Biochemist: The target is the terminase small subunit from Nitunavirus: MAKKKHNLADQISEWDRVIQKQFDEKRERDQLLEPIRPTIPRIVNSAETLGRLAHYIQLTSDMAHEGLLAADKAQRIIDNQIKHMTSEMKYLSMFLKKEDEE

The starting binder is a nanobody, numbered sequentially along its chain: QVQLVESGGGLVQPRGSLRLSCAASGFTGDIYRMSWYRQAPGKEREMVSTITINLGITNYSDSVKGRFTISRDNAKNTVYLHMNSLKPEDTAVYYCNAWDPDTEPWGQGTQVTVSS

Predicted starting complex, target first:
């Protein structure tokens, strides 16, 4: 008769198999993520920058509409913020671009 | 053409401090982001810290977070890296970079060596 599944040697083998599988799965995940791990914080930082610029553009427009900021000054501020957004989008695209895939 | 000049590197004991400077000149457009990178022997260049010039939004790699601080002096077009609690693994050539879509200029680098 084959060994019972619940004897001590079989239980130890089962635990070792489960632990090894979990360890292998973690290693595989880490290997897949490692190429992008240093890039993710840069993407998040750039997205925060773009979000703040968009908010400042809206705020500047609102202040001009309410008469709290001269229209020509508001336009110059918004133009600079748009230039900054354009520059930041190119910066962000650098991290989203992959080299040739095979 | 943009020129970036790094300074302030040197030899320092563990737990010591240094302040690096990067002075920017010669730019014809606006510079919106400046960064510090480092490259240790046998390793790839890695980003250490970055700052948006107009907004002051900063970011740090995990390895330096809490120990290094990036700052800017707008009047001098200069960016600083304040390095505290230095460790031997911080030993590297430190490079300054200004983001420019067309050129992406880099400085020549300044050596930081942390040893007892």
């Amino acid at each position: 008769m084959a060994k019972k599944k619940h004897n001590l040697a079989d239980q130890i083998s089962e635990w070792d198999r489960v632990i090894q599988k979990q360890f292998d799965e973690k290693r595989e995940r880490d290997q897949l993520l490692e190429p992008i791990r240093p890039t993710i914080p840069r993407i998040v930082n750039s997205a925060e920058t773009l979000g703040r610029l968009a908010h400042y553009i809206q705020l500047t427009s609102d202040m001009a509409h309410e008469g709290l900021l001269a229209a020509d000054k508001a336009q110059r501020i918004i133009d600079n913020q748009i230039k900054h957004m354009t520059s930041e989008m190119k910066y962000l695209s650098m991290f989203l671009k992959k080299e040739d895939e095979e | 053409q943009v020129q970036l000049v790094e300074s302030g590197g040197g030899l320092v004991q563990p737990r010591g401090s240094l302040r690096l400077s990067c002075a920017a000149s010669g730019f014809t457009g606006d510079i919106y982001r400046m960064s510090w990178y480092r490259q240790a022997p046998g390793k790839e260049r890695e980003m250490v810290s970055t700052i948006t010039i107009n907004l002051g939004i900063t970011n740090y790699s995990d390895s330096v977070k809490g120990r290094f601080t990036i700052s800017r002096d707008n009047a001098k077009n200069t960016v600083y890296l304040h390095m505290n609690s230095l460790k031997p693994e911080d030993t590297a050539v430190y490079y300054c970079n200004a983001w420019d879509p067309d050129t992406e200029p880099w400085g020549q680098g300044t050596q930081v060596t942390v040893s007892s």

Where is the site?

Structural biologist: On the target's helices, from P41 to Y56 and from N80 to F95. The binder's R33, in CDR1, forms a salt bridge with target E88, its CDR2 lies against target T49, R52 and L53, and its W99, in CDR3, rests on target K90, Y91 and M94. All structures and binding effects here are computed, not measured.

Biochemist: The first step combines T50E, N54D and E104R. What is the binding outcome?

Structural biologist: Binding is predicted to be impaired. Binder T50 and N54, in CDR2, and E104, in CDR3, only graze the target. Each mutation changes a charge, but the variant has no reliable pose to show which matters.

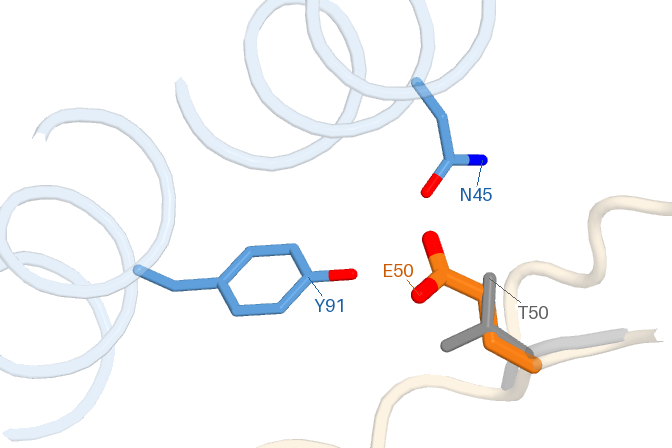
T50E overlaid on the earlier pose near target N45 and Y91, with the old side chain gray, the new one orange and target residues blue. Throughout, dashed lines are the polar contacts of just the one model drawn; the text counts only contacts that most of the models share.

Biochemist: How do T50W and P101V alter the interaction?

Structural biologist: The modelled interaction is diminished. Binder T50 brushes target N45 and Y91, and P101, in CDR3, leans on target K90. Tryptophan may be too bulky, or valine may reshape the loop, but the new contacts are uncertain.

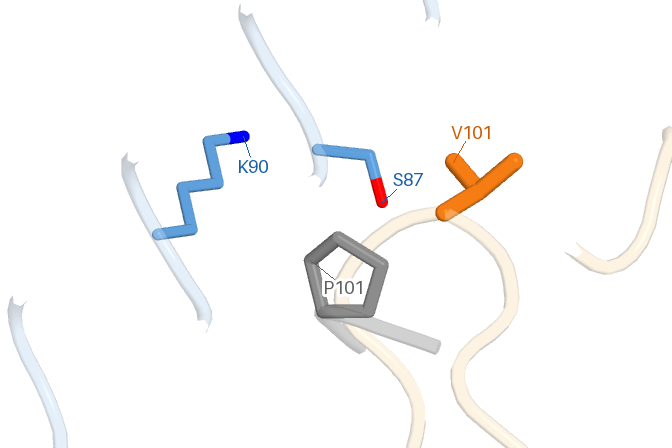
P101V overlaid on the earlier pose near target S87 and K90.

Biochemist: Would D30P with Y32L be preferred over the running best?

Structural biologist: No, they are predicted to bind about equally. In CDR1, D30 skims target N80, while Y32 hydrogen-bonds to it and contacts target K83, H84 and S87. Leucine cannot make that bond, and with no dependable pose, the tie is unexplained.

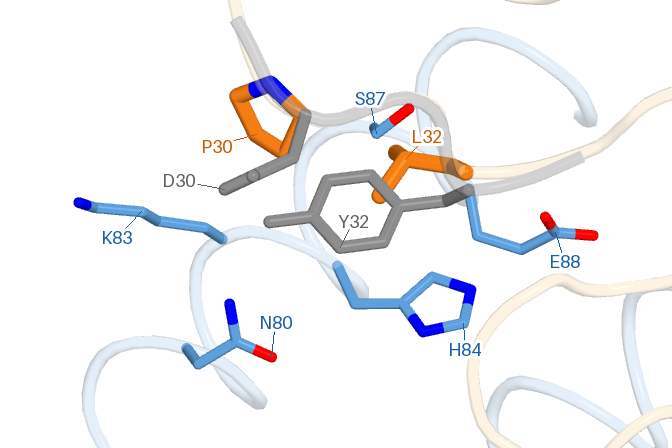
Y32L and D30P overlaid on the earlier pose near target N80, K83, H84, S87 and E88.

Biochemist: Is P101S positive, negative or null for affinity?

Structural biologist: Positive, by prediction, and it becomes the running best. Proline only rested against target K90, whereas serine hydrogen-bonds to target S87 and, through the backbone, to K90. Replacing proline adds a hydroxyl and frees a backbone NH, which plausibly helps. The pose also shifts, and binder N54 takes over from Y32 in bonding to target N80.

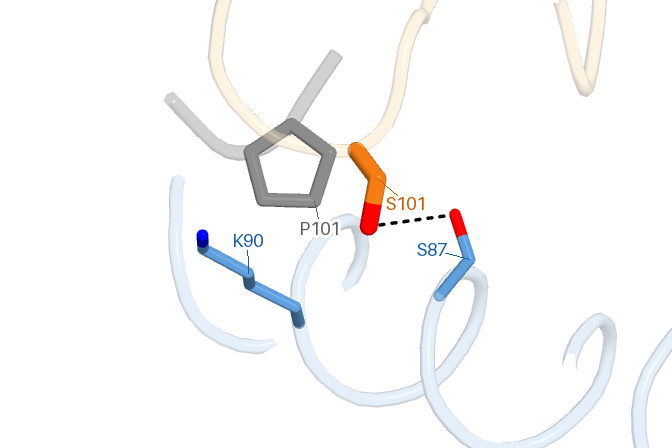
P101S beside target S87 and K90.

Biochemist: What outcome follows from T52P with I57T?

Structural biologist: Weaker predicted binding, with no clear placement. In CDR2, T52 grazes target T49, and I57 packs against target R52 and L53. Proline could distort the loop, and threonine offers less hydrophobic surface.

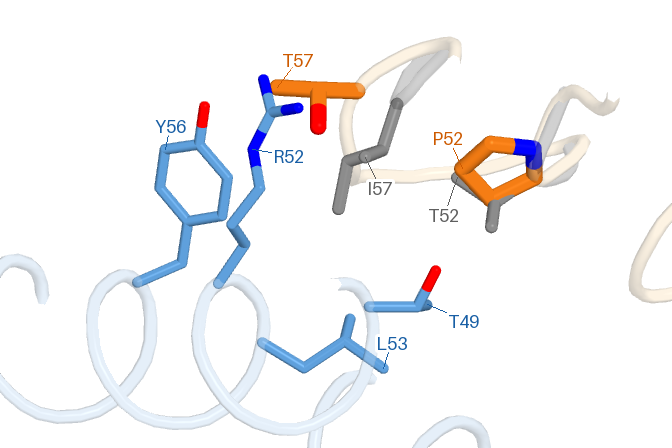
I57T and T52P overlaid on the earlier pose near target T49, R52, L53 and Y56.

Biochemist: What does E104D do to the interaction?

Structural biologist: It greatly diminishes the computed interaction. Binder E104 now forms a salt bridge with target R42 and touches M94. Aspartate keeps the charge but is one carbon shorter, so it may not reach from this pose, though the variant's own pose is unreliable.

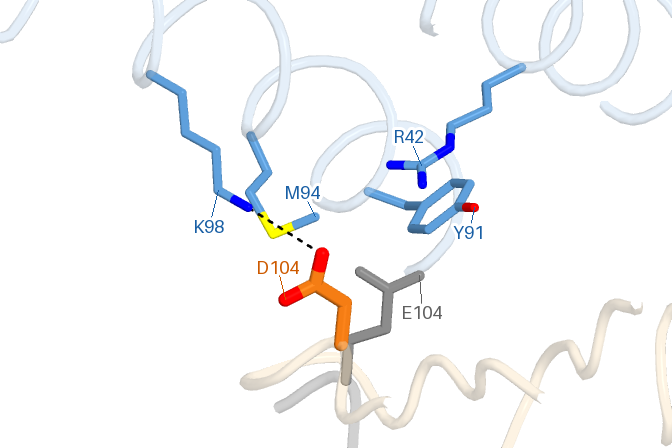
E104D with target R42, Y91, M94 and K98.

Biochemist: Would R33F with L55I be preferred?

Structural biologist: No, the running best is predicted to bind far better. Besides pairing with target E88, binder R33 hydrogen-bonds to target N45 and T49, and phenylalanine can do none of this. L55, in CDR2, sits against target L53 and Y56, where isoleucine's branching may fit differently. No convincing pose emerges.

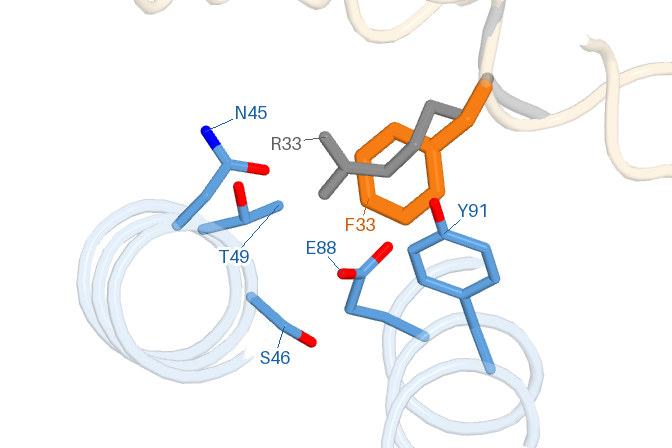
R33F overlaid on the earlier pose near target N45, S46, T49, E88 and Y91.

Biochemist: How would you rate R33Y, L55I and W99K together?

Structural biologist: Strongly negative for predicted affinity, with the placement unresolved. Tyrosine also lacks the charge to pair with target E88, and lysine gives up W99's broad ring while bringing a positive charge near target K90. Either could hurt, as could L55I.

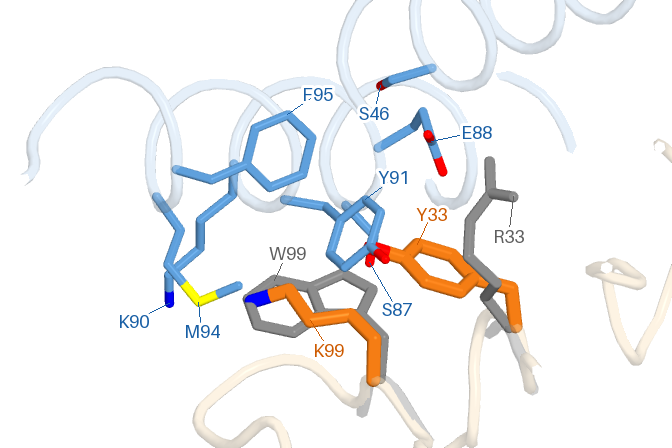
R33Y and W99K overlaid on the earlier pose near target S46, S87, E88, K90, Y91, M94 and F95.

Biochemist: How does binding fare with T50V and I57N?

Structural biologist: It is predicted to be severely impaired, and the pose is uncertain. Valine removes a hydroxyl near target N45, and asparagine puts a polar group against target R52 and L53. Both polar replacements of binder I57 accompany losses, though neither comes alone.

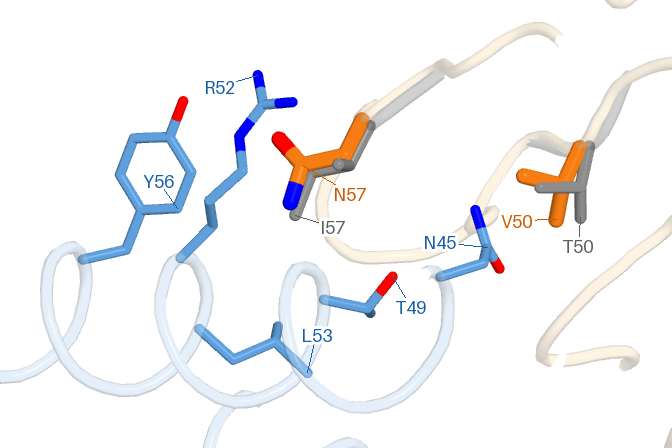
I57N and T50V overlaid on the earlier pose near target N45, T49, R52, L53 and Y56.

Biochemist: How does W99F change the interaction?

Structural biologist: The modelled interaction is greatly diminished. Binder W99 hydrogen-bonds to target S87 and covers K90, Y91 and M94. Phenylalanine is smaller and lacks the ring NH. There is no trustworthy new pose, but aromatic character alone seems insufficient.

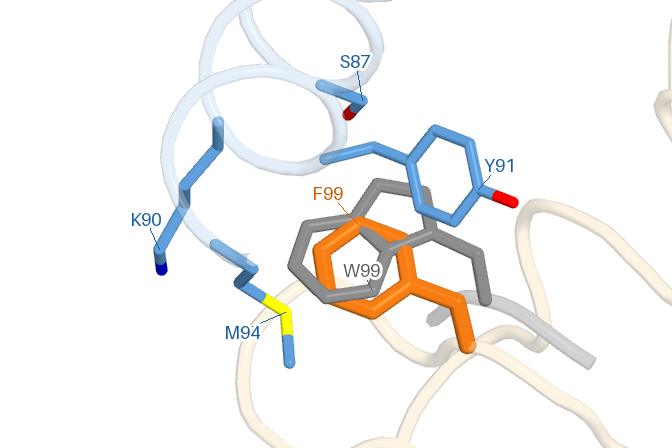
W99F with target S87, K90, Y91 and M94.

Biochemist: Would S101E be preferred over the running best?

Structural biologist: No, neither is expected to bind appreciably better. Glutamate keeps the backbone bond to target K90 but only packs against S87, losing serine's hydrogen bond. Binder L55 trades target L53 and Y56 for H84, and binder T58 gains a backbone bond to target R52. These changes may cancel.

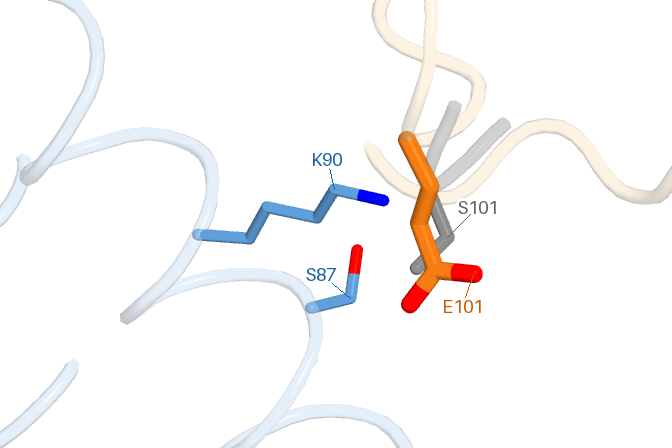
S101E beside target S87 and K90.

Biochemist: What is your rating for T58Y with E104F?

Structural biologist: Strongly negative in the predictions. Binder T58, in CDR2, only skims target R52, while E104 pairs with target R42. Losing that salt bridge is a plausible cost, but without a firm pose, crowding by tyrosine remains possible too.

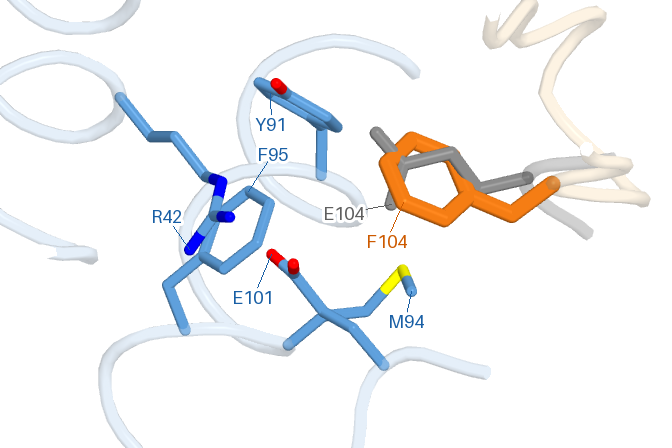
E104F with the target's R42, Y91, M94, F95 and E101.

Biochemist: What is the outcome of S35Q?

Structural biologist: Impaired binding is predicted. Binder S35, in CDR1, lightly touches target Y91. The longer glutamine may lack room, although the model cannot place this variant with confidence.

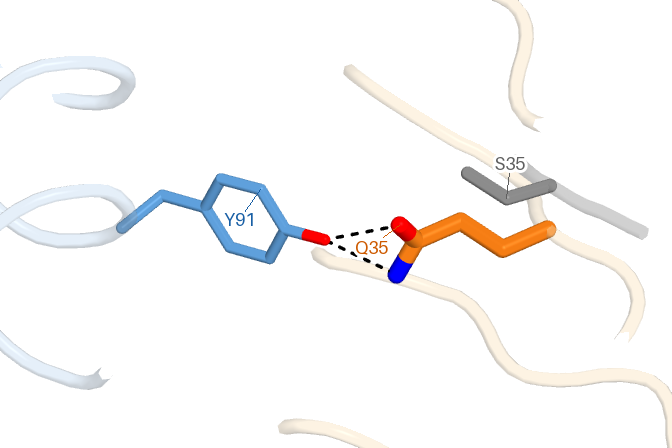
S35Q near target Y91.

Biochemist: How do R33K and T52I affect the interaction?

Structural biologist: They greatly enhance the predicted interaction, and both carry forward. Lysine keeps the salt bridge to target E88 but drops arginine's bonds to N45 and T49. Where threonine grazed target T49, isoleucine packs against T49, L53 and H84, which suits its hydrophobic side chain.

The pose shifts as well. Binder S35 and framework Y37 now hydrogen-bond to target N45, while binder D30 loses a salt bridge with target K83 and binder N54 leaves target N80 and H84. Neither mutation can be credited alone.

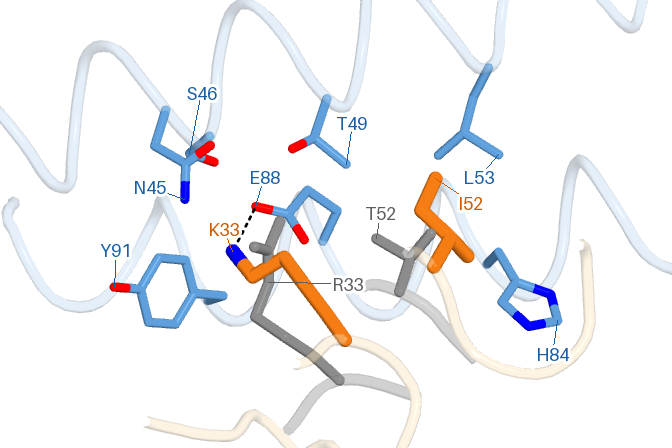
R33K and T52I with target N45, S46, T49, L53, H84, E88 and Y91.

Biochemist: Would Y32L on its own be preferred?

Structural biologist: No, predicted binding is about the same. Tyrosine lies against target K83, H84 and S87, whereas leucine just brushes the last two, and binder S101 loses its bond to target S87. The ring appears dispensable.

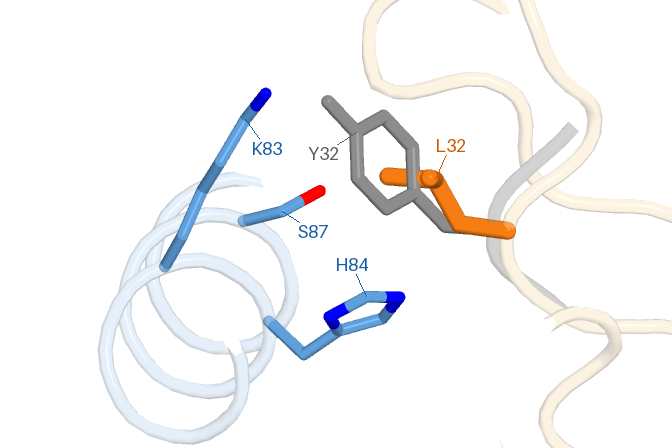
Y32L near target K83, H84 and S87.

Biochemist: How do Y32L, S101D and E104D rate together?

Structural biologist: Positive for computed affinity, and all three join the running best. Binder L32 again makes little contact. D101 keeps serine's hydrogen bonds and adds a salt bridge with target K90. D104 keeps glutamate's salt bridge with target R42 and its hydrogen bond to Y91, so the shorter acid, costly earlier, seems to reach from the shifted pose. Binder K33 and N97 also gain contact with target Y91. The added charge pair is a plausible cause, but S101D is not isolated.

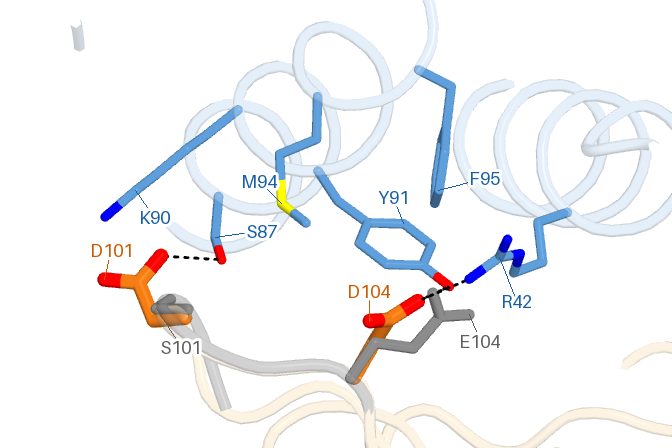
E104D and S101D, with the old binder overlaid on the new pose, near target R42, S87, K90, Y91, M94 and F95.

Biochemist: What outcome do N59Y and D104Y give?

Structural biologist: Severely impaired binding is predicted, with no credible pose. Binder N59, in CDR2, hydrogen-bonds to target E48 and touches R52, and D104 pairs with target R42. The tyrosines add bulk at both places and remove the acid, and either change could be responsible.

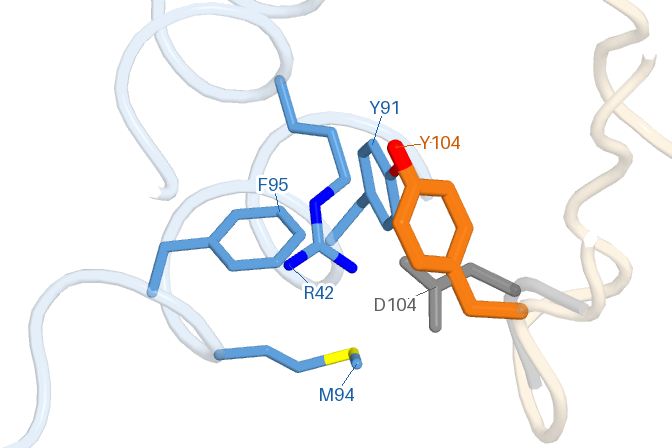
D104Y overlaid on the earlier pose near target R42, Y91, M94 and F95.

Biochemist: How do K33R and T103I alter the interaction?

Structural biologist: They leave the modelled interaction essentially unaltered, so the running best stands. Arginine keeps the salt bridge with target E88 but loses lysine's packing against T49 and Y91, and binder N97 loses its bond to target Y91. Binder position 103, in CDR3, has no stable contact either way. The charge at 33 seems to matter more than which residue supplies it.

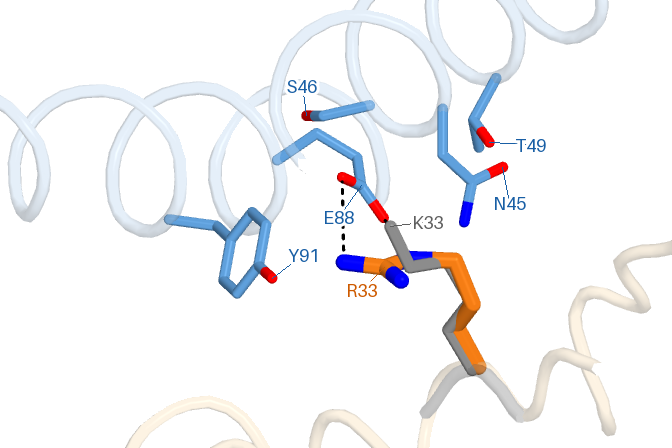
K33R with target N45, S46, T49, E88 and Y91.

Biochemist: Which design is best overall?

Structural biologist: The one carrying Y32L, R33K, T52I, P101D and E104D, which has a confidently modelled interface and is predicted to bind far better than the start: QVQLVESGGGLVQPRGSLRLSCAASGFTGDILKMSWYRQAPGKEREMVSTIIINLGITNYSDSVKGRFTISRDNAKNTVYLHMNSLKPEDTAVYYCNAWDDDTDPWGQGTQVTVSS

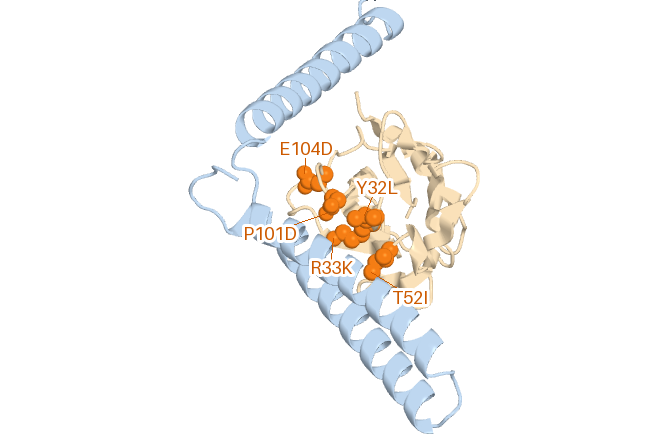
The whole final complex, with the target pale blue, the binder pale orange and the side chains that differ from the start as orange spheres.

Biochemist: What does this target want from a binder?

Structural biologist: The predictions favor complementary charges: lysine or arginine at binder 33 for target E88, aspartate at 101 for target K90 and S87, and an acid at 104 for target R42, its best length apparently depending on the pose. They favor tryptophan at 99 over target K90, Y91 and M94, and hydrophobic CDR2 residues, with I52 against target T49, L53 and H84, L55 against Q81 and H84, and I57 against Y56. Binder S35, Y37 and T50 supply hydroxyls for target N45, and binder N59 bonds to target E48. Binder 32 tolerates leucine or tyrosine.

They disfavor phenylalanine at binder 99 and glutamine at 35. On the weaker evidence of combined mutations, they also argue against aromatics at 33 or 104, polar residues at 57, and replacing T50.